The target is an FH2 domain-containing protein from Meloidogyne.

Target sequence: MSFEDEQLSNQLEGWNALPAETLSKIKVIKSDAALLPTQKQELINALIDGLPDKAIDMIPDPPEFNKIPKELKECFKQIFRRKEKFSFKCMKADEMIYTLPDDQKAIFTAFKNSIIVFMGYT

Starting minibinder: MSEIAKILVANGPYEGARRLISKVMTSLLSAEEKLRKIIEILSVYIKLLKEELKDPNLSEEKRRRAHARLTNAQDERYEHAKFLKDRYGEEVPQ

All structures and binding effects here are computed rather than measured, so they may be mistaken.

What does K34R/N72R/Y88L do to the starting binder? Its K34 forms a salt bridge with target D94, N72 hydrogen-bonds to the backbone of target A34, and Y88 hydrogen-bonds to target E95. The mutant is expected to make little difference, so the starting design stays. R34 keeps the salt bridge, but the other two bonds disappear. L88 now rests against target M91, which may offset the losses.

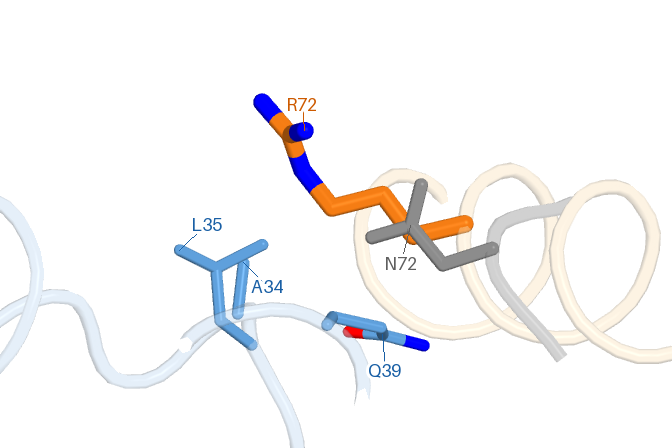
N72R beside target A34, L35 and Q39, with the old side chain gray, the new one orange and target residues blue. Each close-up shows one of several predicted models, with close polar atoms joined by dashes; a bond that most other predictions lack is treated as absent in the text.

What about S30P, at a binder loop serine with no lasting target contact? This is expected to help, and it becomes the best design so far. P30 and nearby binder L28 both settle against target Y98. Proline probably offers the aromatic ring a nonpolar surface while stiffening the loop.

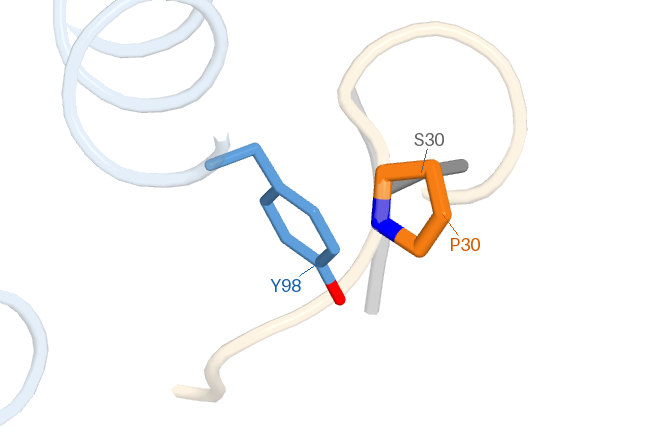
S30P next to target Y98.

With P30 in place, how does K34R/H80I/F83I fare? Binder K34 pairs with target D94, H80 hydrogen-bonds to target S87, and F83 lies against target F88, M91 and K92. The changes are expected to hurt badly and are dropped. The binder shifts, I80 loses touch with the target, and I83 reaches only M91. Branched isoleucines may be poor substitutes for the two rings, though no change is tested alone.

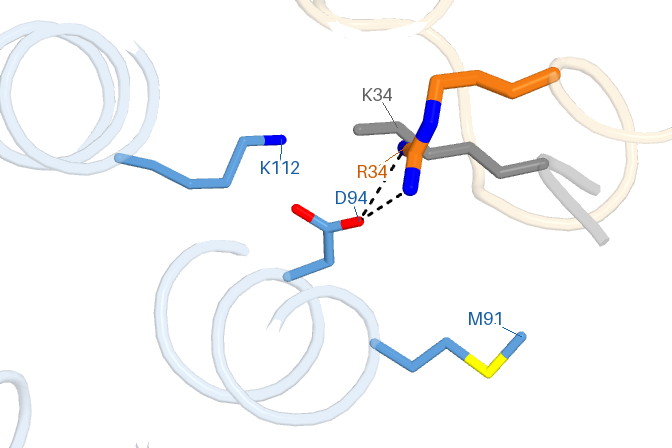
K34R with target M91, D94 and K112.

How does M25I/E79L/F83W compare? Binder M25 touches target C90 and K112, E79 touches target K85, and F83 covers target F88, M91 and K92. Predicted binding hardly moves, and the mutant is not kept. I25 turns to target T38 and I116, L79 makes no lasting contact, and W83 meets target K85 and F88. A large ring at 83 may preserve enough packing to make this an even trade.

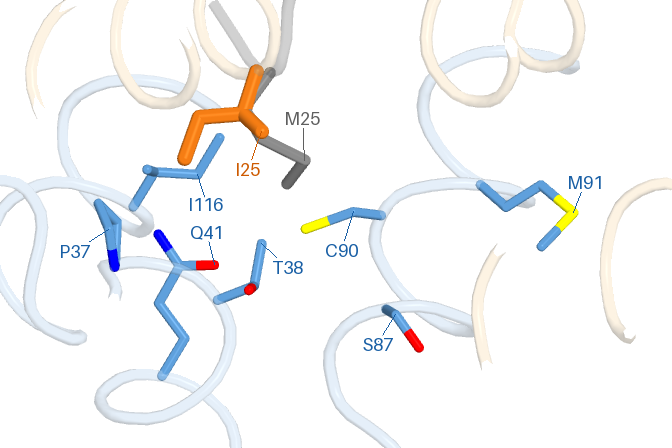
M25I among target residues including T38, C90 and I116.

What happens with A17I/E76K/F83E? Binder A17 grazes target L36, E76 forms a salt bridge with target K85, and F83 lies against target F88, M91 and K92. The mutant is expected to hurt severely and is discarded. No reliable bound arrangement emerges, so its contacts are unknown. Plausibly, K76 repels K85 and E83 puts a charge on a largely nonpolar patch, but the effects cannot be separated.

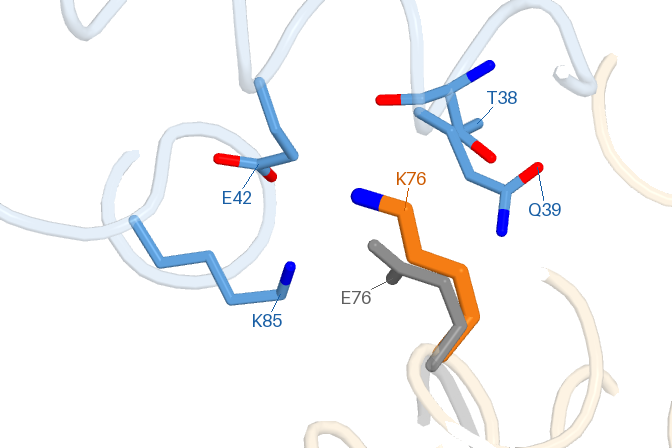
E76K laid onto the earlier design's pose, near target T38, Q39, E42 and K85.

What does S27W do at a binder loop position that only brushes target K112? It is expected to hurt greatly, so serine stays. Here too, the binder cannot be placed with confidence. Tryptophan may be too bulky for the site, or may disturb the shape of the loop.

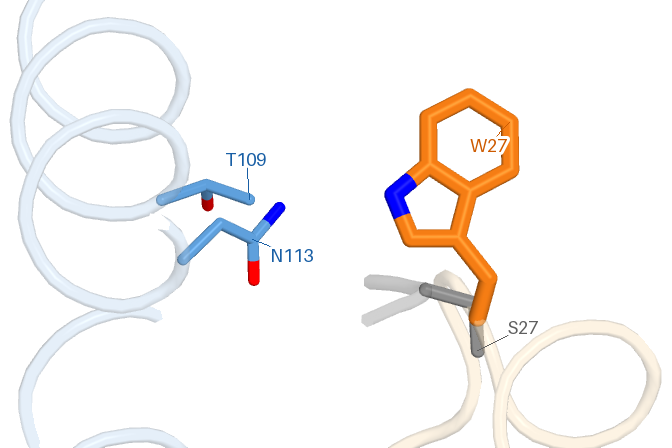
S27W laid onto the earlier design's pose, near target T109 and N113.

What comes of R18E? Binder R18 leans on target P37 and hydrogen-bonds to the backbone of target T122. Reversing its charge is expected to help, and E18 joins P30 in the best design so far. Glutamate keeps the P37 contact, loses the hydrogen bond and gains no new partner, so the contacts do not explain the improvement.

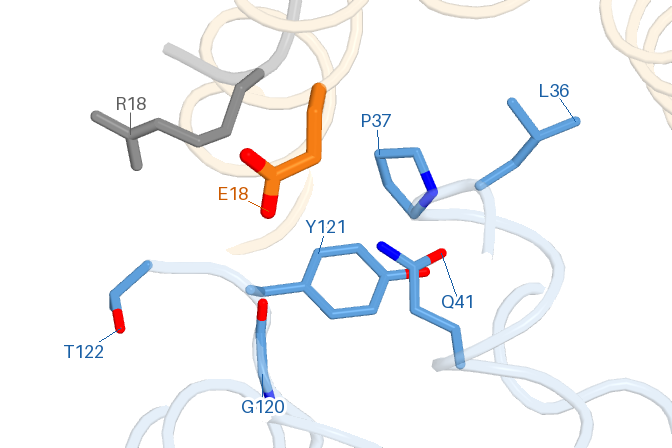
R18E with target residues including P37, Y121 and T122.

How does the binder respond to R87L? Its R87 forms a salt bridge with target E95 while lying against the like-charged target K92. The change is expected to hurt and is not kept. L87 holds no lasting contact, and binder P30 comes away from target Y98. The salt bridge is probably worth more than any relief from repulsion by K92.

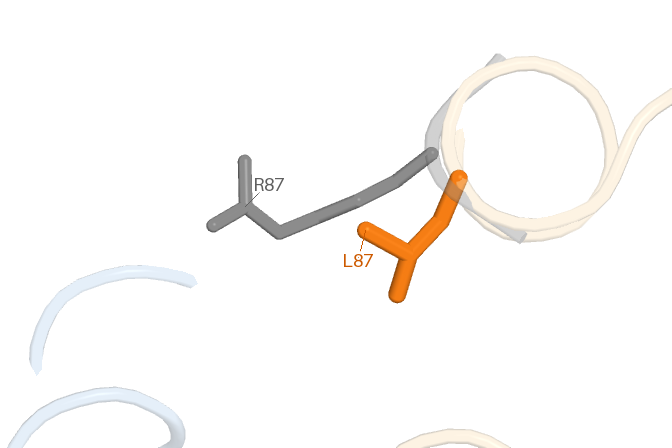
R87L with the old binder laid onto the new pose and no target residue close enough to draw.

And Y88F, which removes the hydroxyl from a binder tyrosine that hydrogen-bonds to target E95? It is expected to hurt a great deal, so Y88 stays. F88 only skims E95, and binder K34 loses contact with target M91. The missing hydrogen bond is a likely cause, but Y88L lost it too in an earlier combination without an overall penalty. Leucine may have compensated by reaching M91, which phenylalanine does not do.

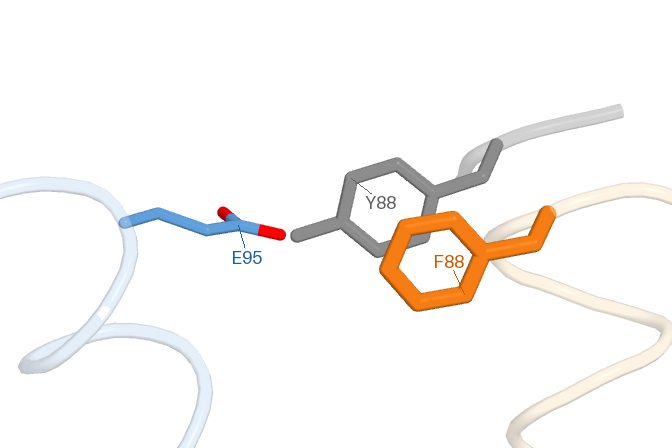
Y88F beside target E95.

What follows from L29I, where the binder's loop lightly touches target D94 and Y98? It is expected neither to help nor to hurt appreciably, and L29 remains. I29 still grazes Y98, while binder M25 loses target Y121. Exchanging similar nonpolar side chains probably matters little at such a marginal contact.

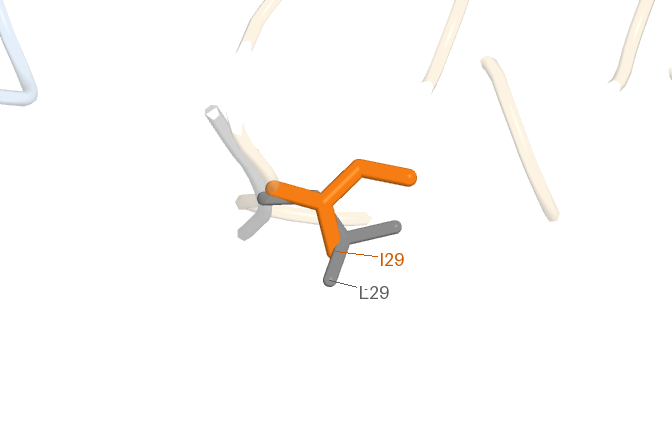
L29I, with no target residue close enough to draw.

What is the effect of K37I, at a binder helix position with no regular target partner? Expected binding is about the same, and the change is left out. I37 finds no partner either, which probably explains the indifference, although binder L28 picks up target T109.

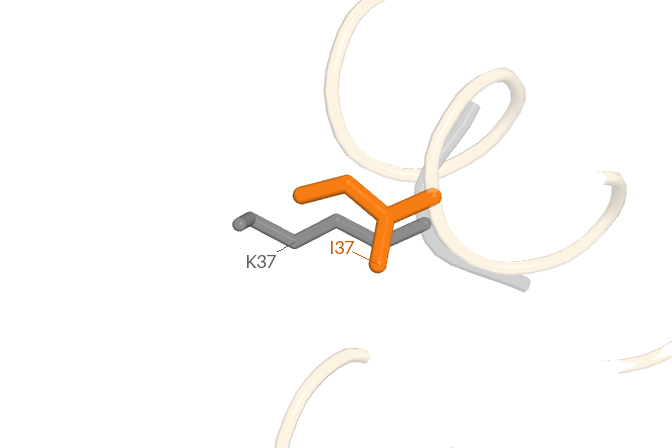
K37I, with no target residue near enough to show.

Where does L28F/E79L/Y88F lead? Binder L28 touches target K105, E79 skims target K85 and F88, and Y88 hydrogen-bonds to target E95. Together the changes are expected to hurt heavily, and none is kept from this mutant. F28 adds target Y98 and L79 lies against K85, but the bond to E95 is gone. Y88F alone carried a large penalty in the same design, so it could account for this result and mask the other effects.

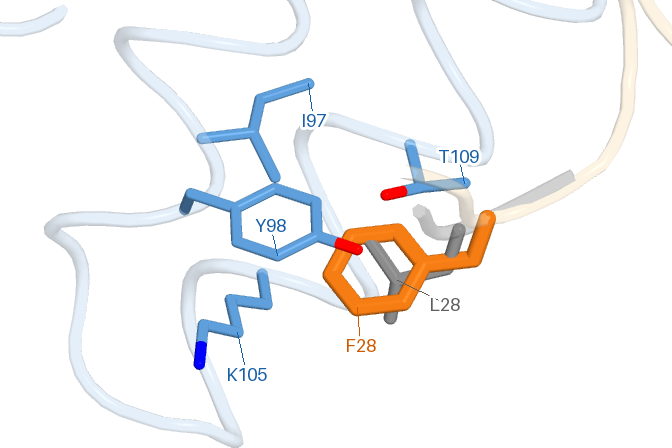
L28F with target I97, Y98, K105 and T109.

What about T26I/L28F/T71R? Binder T26 touches target N113 and I116, L28 touches target K105, and T71 has no stable target contact. This combination is expected to help, and all three changes enter the best design so far. I26 keeps the same partners, including a backbone hydrogen bond to N113, while F28 spans target Y98 and K105. R71 stays clear of the target, and binder S22 gains a hydrogen bond to the backbone of target T122. Better nonpolar packing at 26 and 28 is a plausible reason, but no single change can be credited.

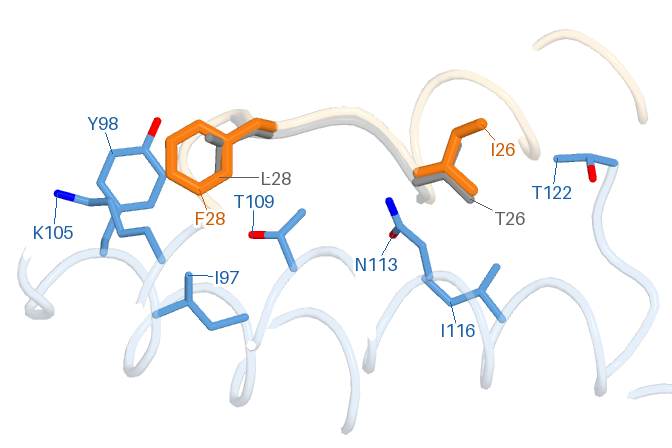
L28F and T26I with target residues including Y98, K105, N113 and I116.

How does V24T/L29G/H80D affect that design? Binder V24 has no lasting target contact, L29 brushes target D94 and Y98, and H80 lies against target K85 and F88 while hydrogen-bonding to target S87. The mutant is expected to hurt sharply and is set aside. The binder shifts and G29 makes a backbone hydrogen bond to Y98, but neither T24 nor D80 engages the target. Losing the histidine ring may be responsible, though glycine could also loosen the loop.

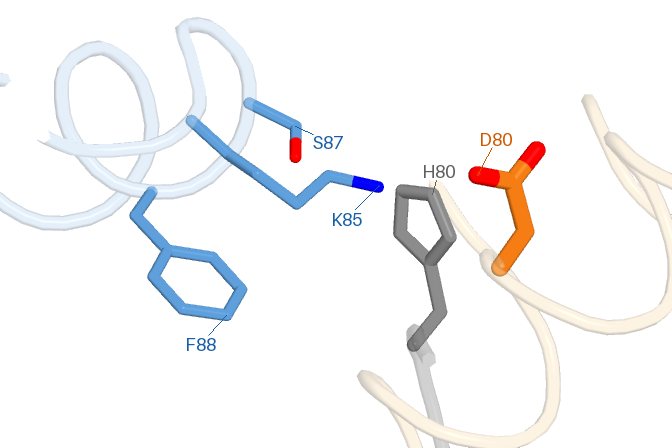
H80D near target K85, S87 and F88.

What does S22F bring? Binder S22 sits against target Y121 and hydrogen-bonds to the backbone of target T122. The change is expected to hurt substantially, so serine remains. F22 touches target I116, V117 and Y121 but gives up the hydrogen bond. Binder M25, I26 and F28 lose target Y121, I116 and Y98 respectively, suggesting that the ring displaces neighbors that already fit.

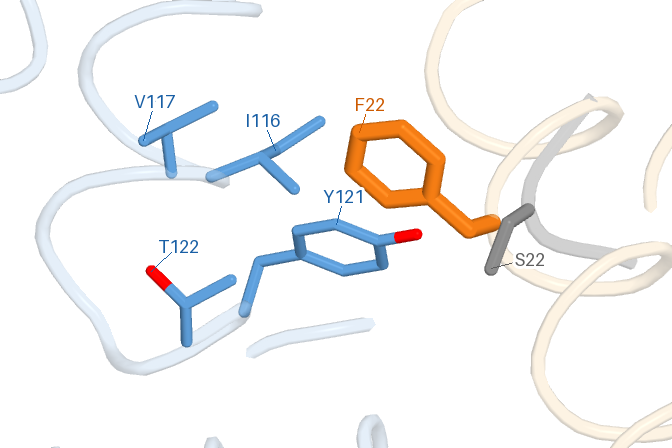
S22F with target I116, V117, Y121 and T122.

What happens with S22F/E76D/H80D? Binder S22 bonds to target T122, E76 pairs with target K85, and H80 contacts target K85, S87 and F88. These changes are expected to hurt badly and are not adopted. Both aspartates form salt bridges with K85, but D80 lacks the S87 and F88 contacts, and binder F28 and P30 leave target Y98. S22F alone may be enough to explain the result, and the extra charge pairing does not rescue it.

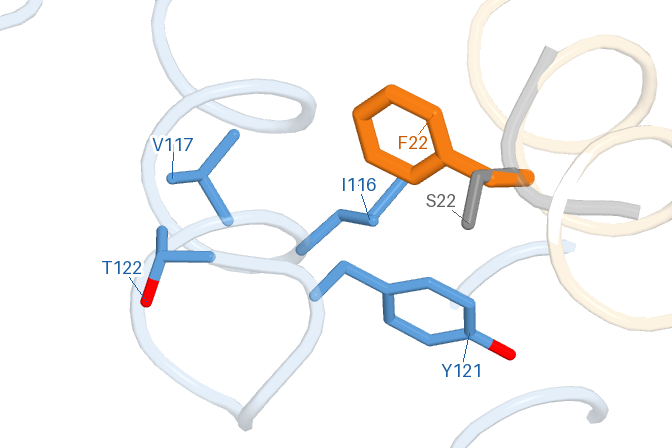
S22F in the combined mutant, beside target I116, V117, Y121 and T122.

The best design overall carries R18E/T26I/L28F/S30P/T71R. It is expected to bind far better than the starting design, and its interface is predicted with confidence.

Final sequence: MSEIAKILVANGPYEGAERLISKVMISFLPAEEKLRKIIEILSVYIKLLKEELKDPNLSEEKRRRAHARLRNAQDERYEHAKFLKDRYGEEVPQ

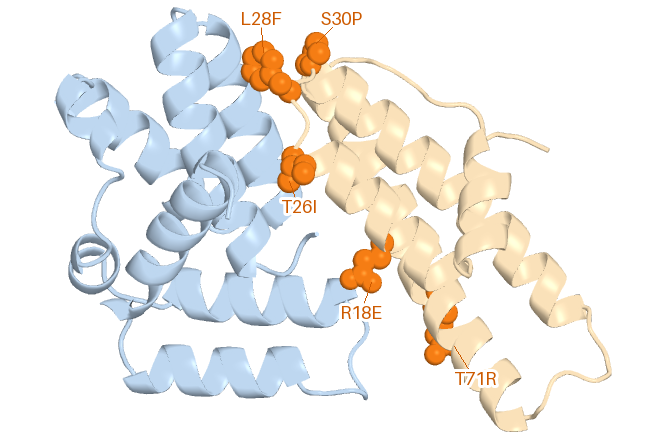
The final complex, with the target pale blue, the binder pale orange and side chains that differ from the start as orange spheres.

For this target, the predictions favor nonpolar contacts supported by well-placed polar ones. In the binder's loop, proline at 30 suits target Y98. Phenylalanine at 28 meets target Y98 and K105, and isoleucine at 26 meets target N113 and I116, though both improved the design only as part of a group. Binder position 22 favors a small polar serine beside target Y121 and T122, and position 18 favors glutamate over arginine for reasons the contacts leave open.

Elsewhere, binder M25 lies against target C90, while binder A31, L35 and F83 cover target M91. The predictions favor arginine at 87 and tyrosine over phenylalanine at 88, both facing target E95. With evidence only from combined changes, they also favor histidine at 80 and a large aromatic at 83 against target F88, and an acid at 76 opposite target K85. A positive side chain at 34 pairs with target D94.

The predictions disfavor bulky rings at binder positions 22 and 27, and changes that strip away a bond to target E95 with nothing in its place. New contacts count for little when they come at the expense of established ones.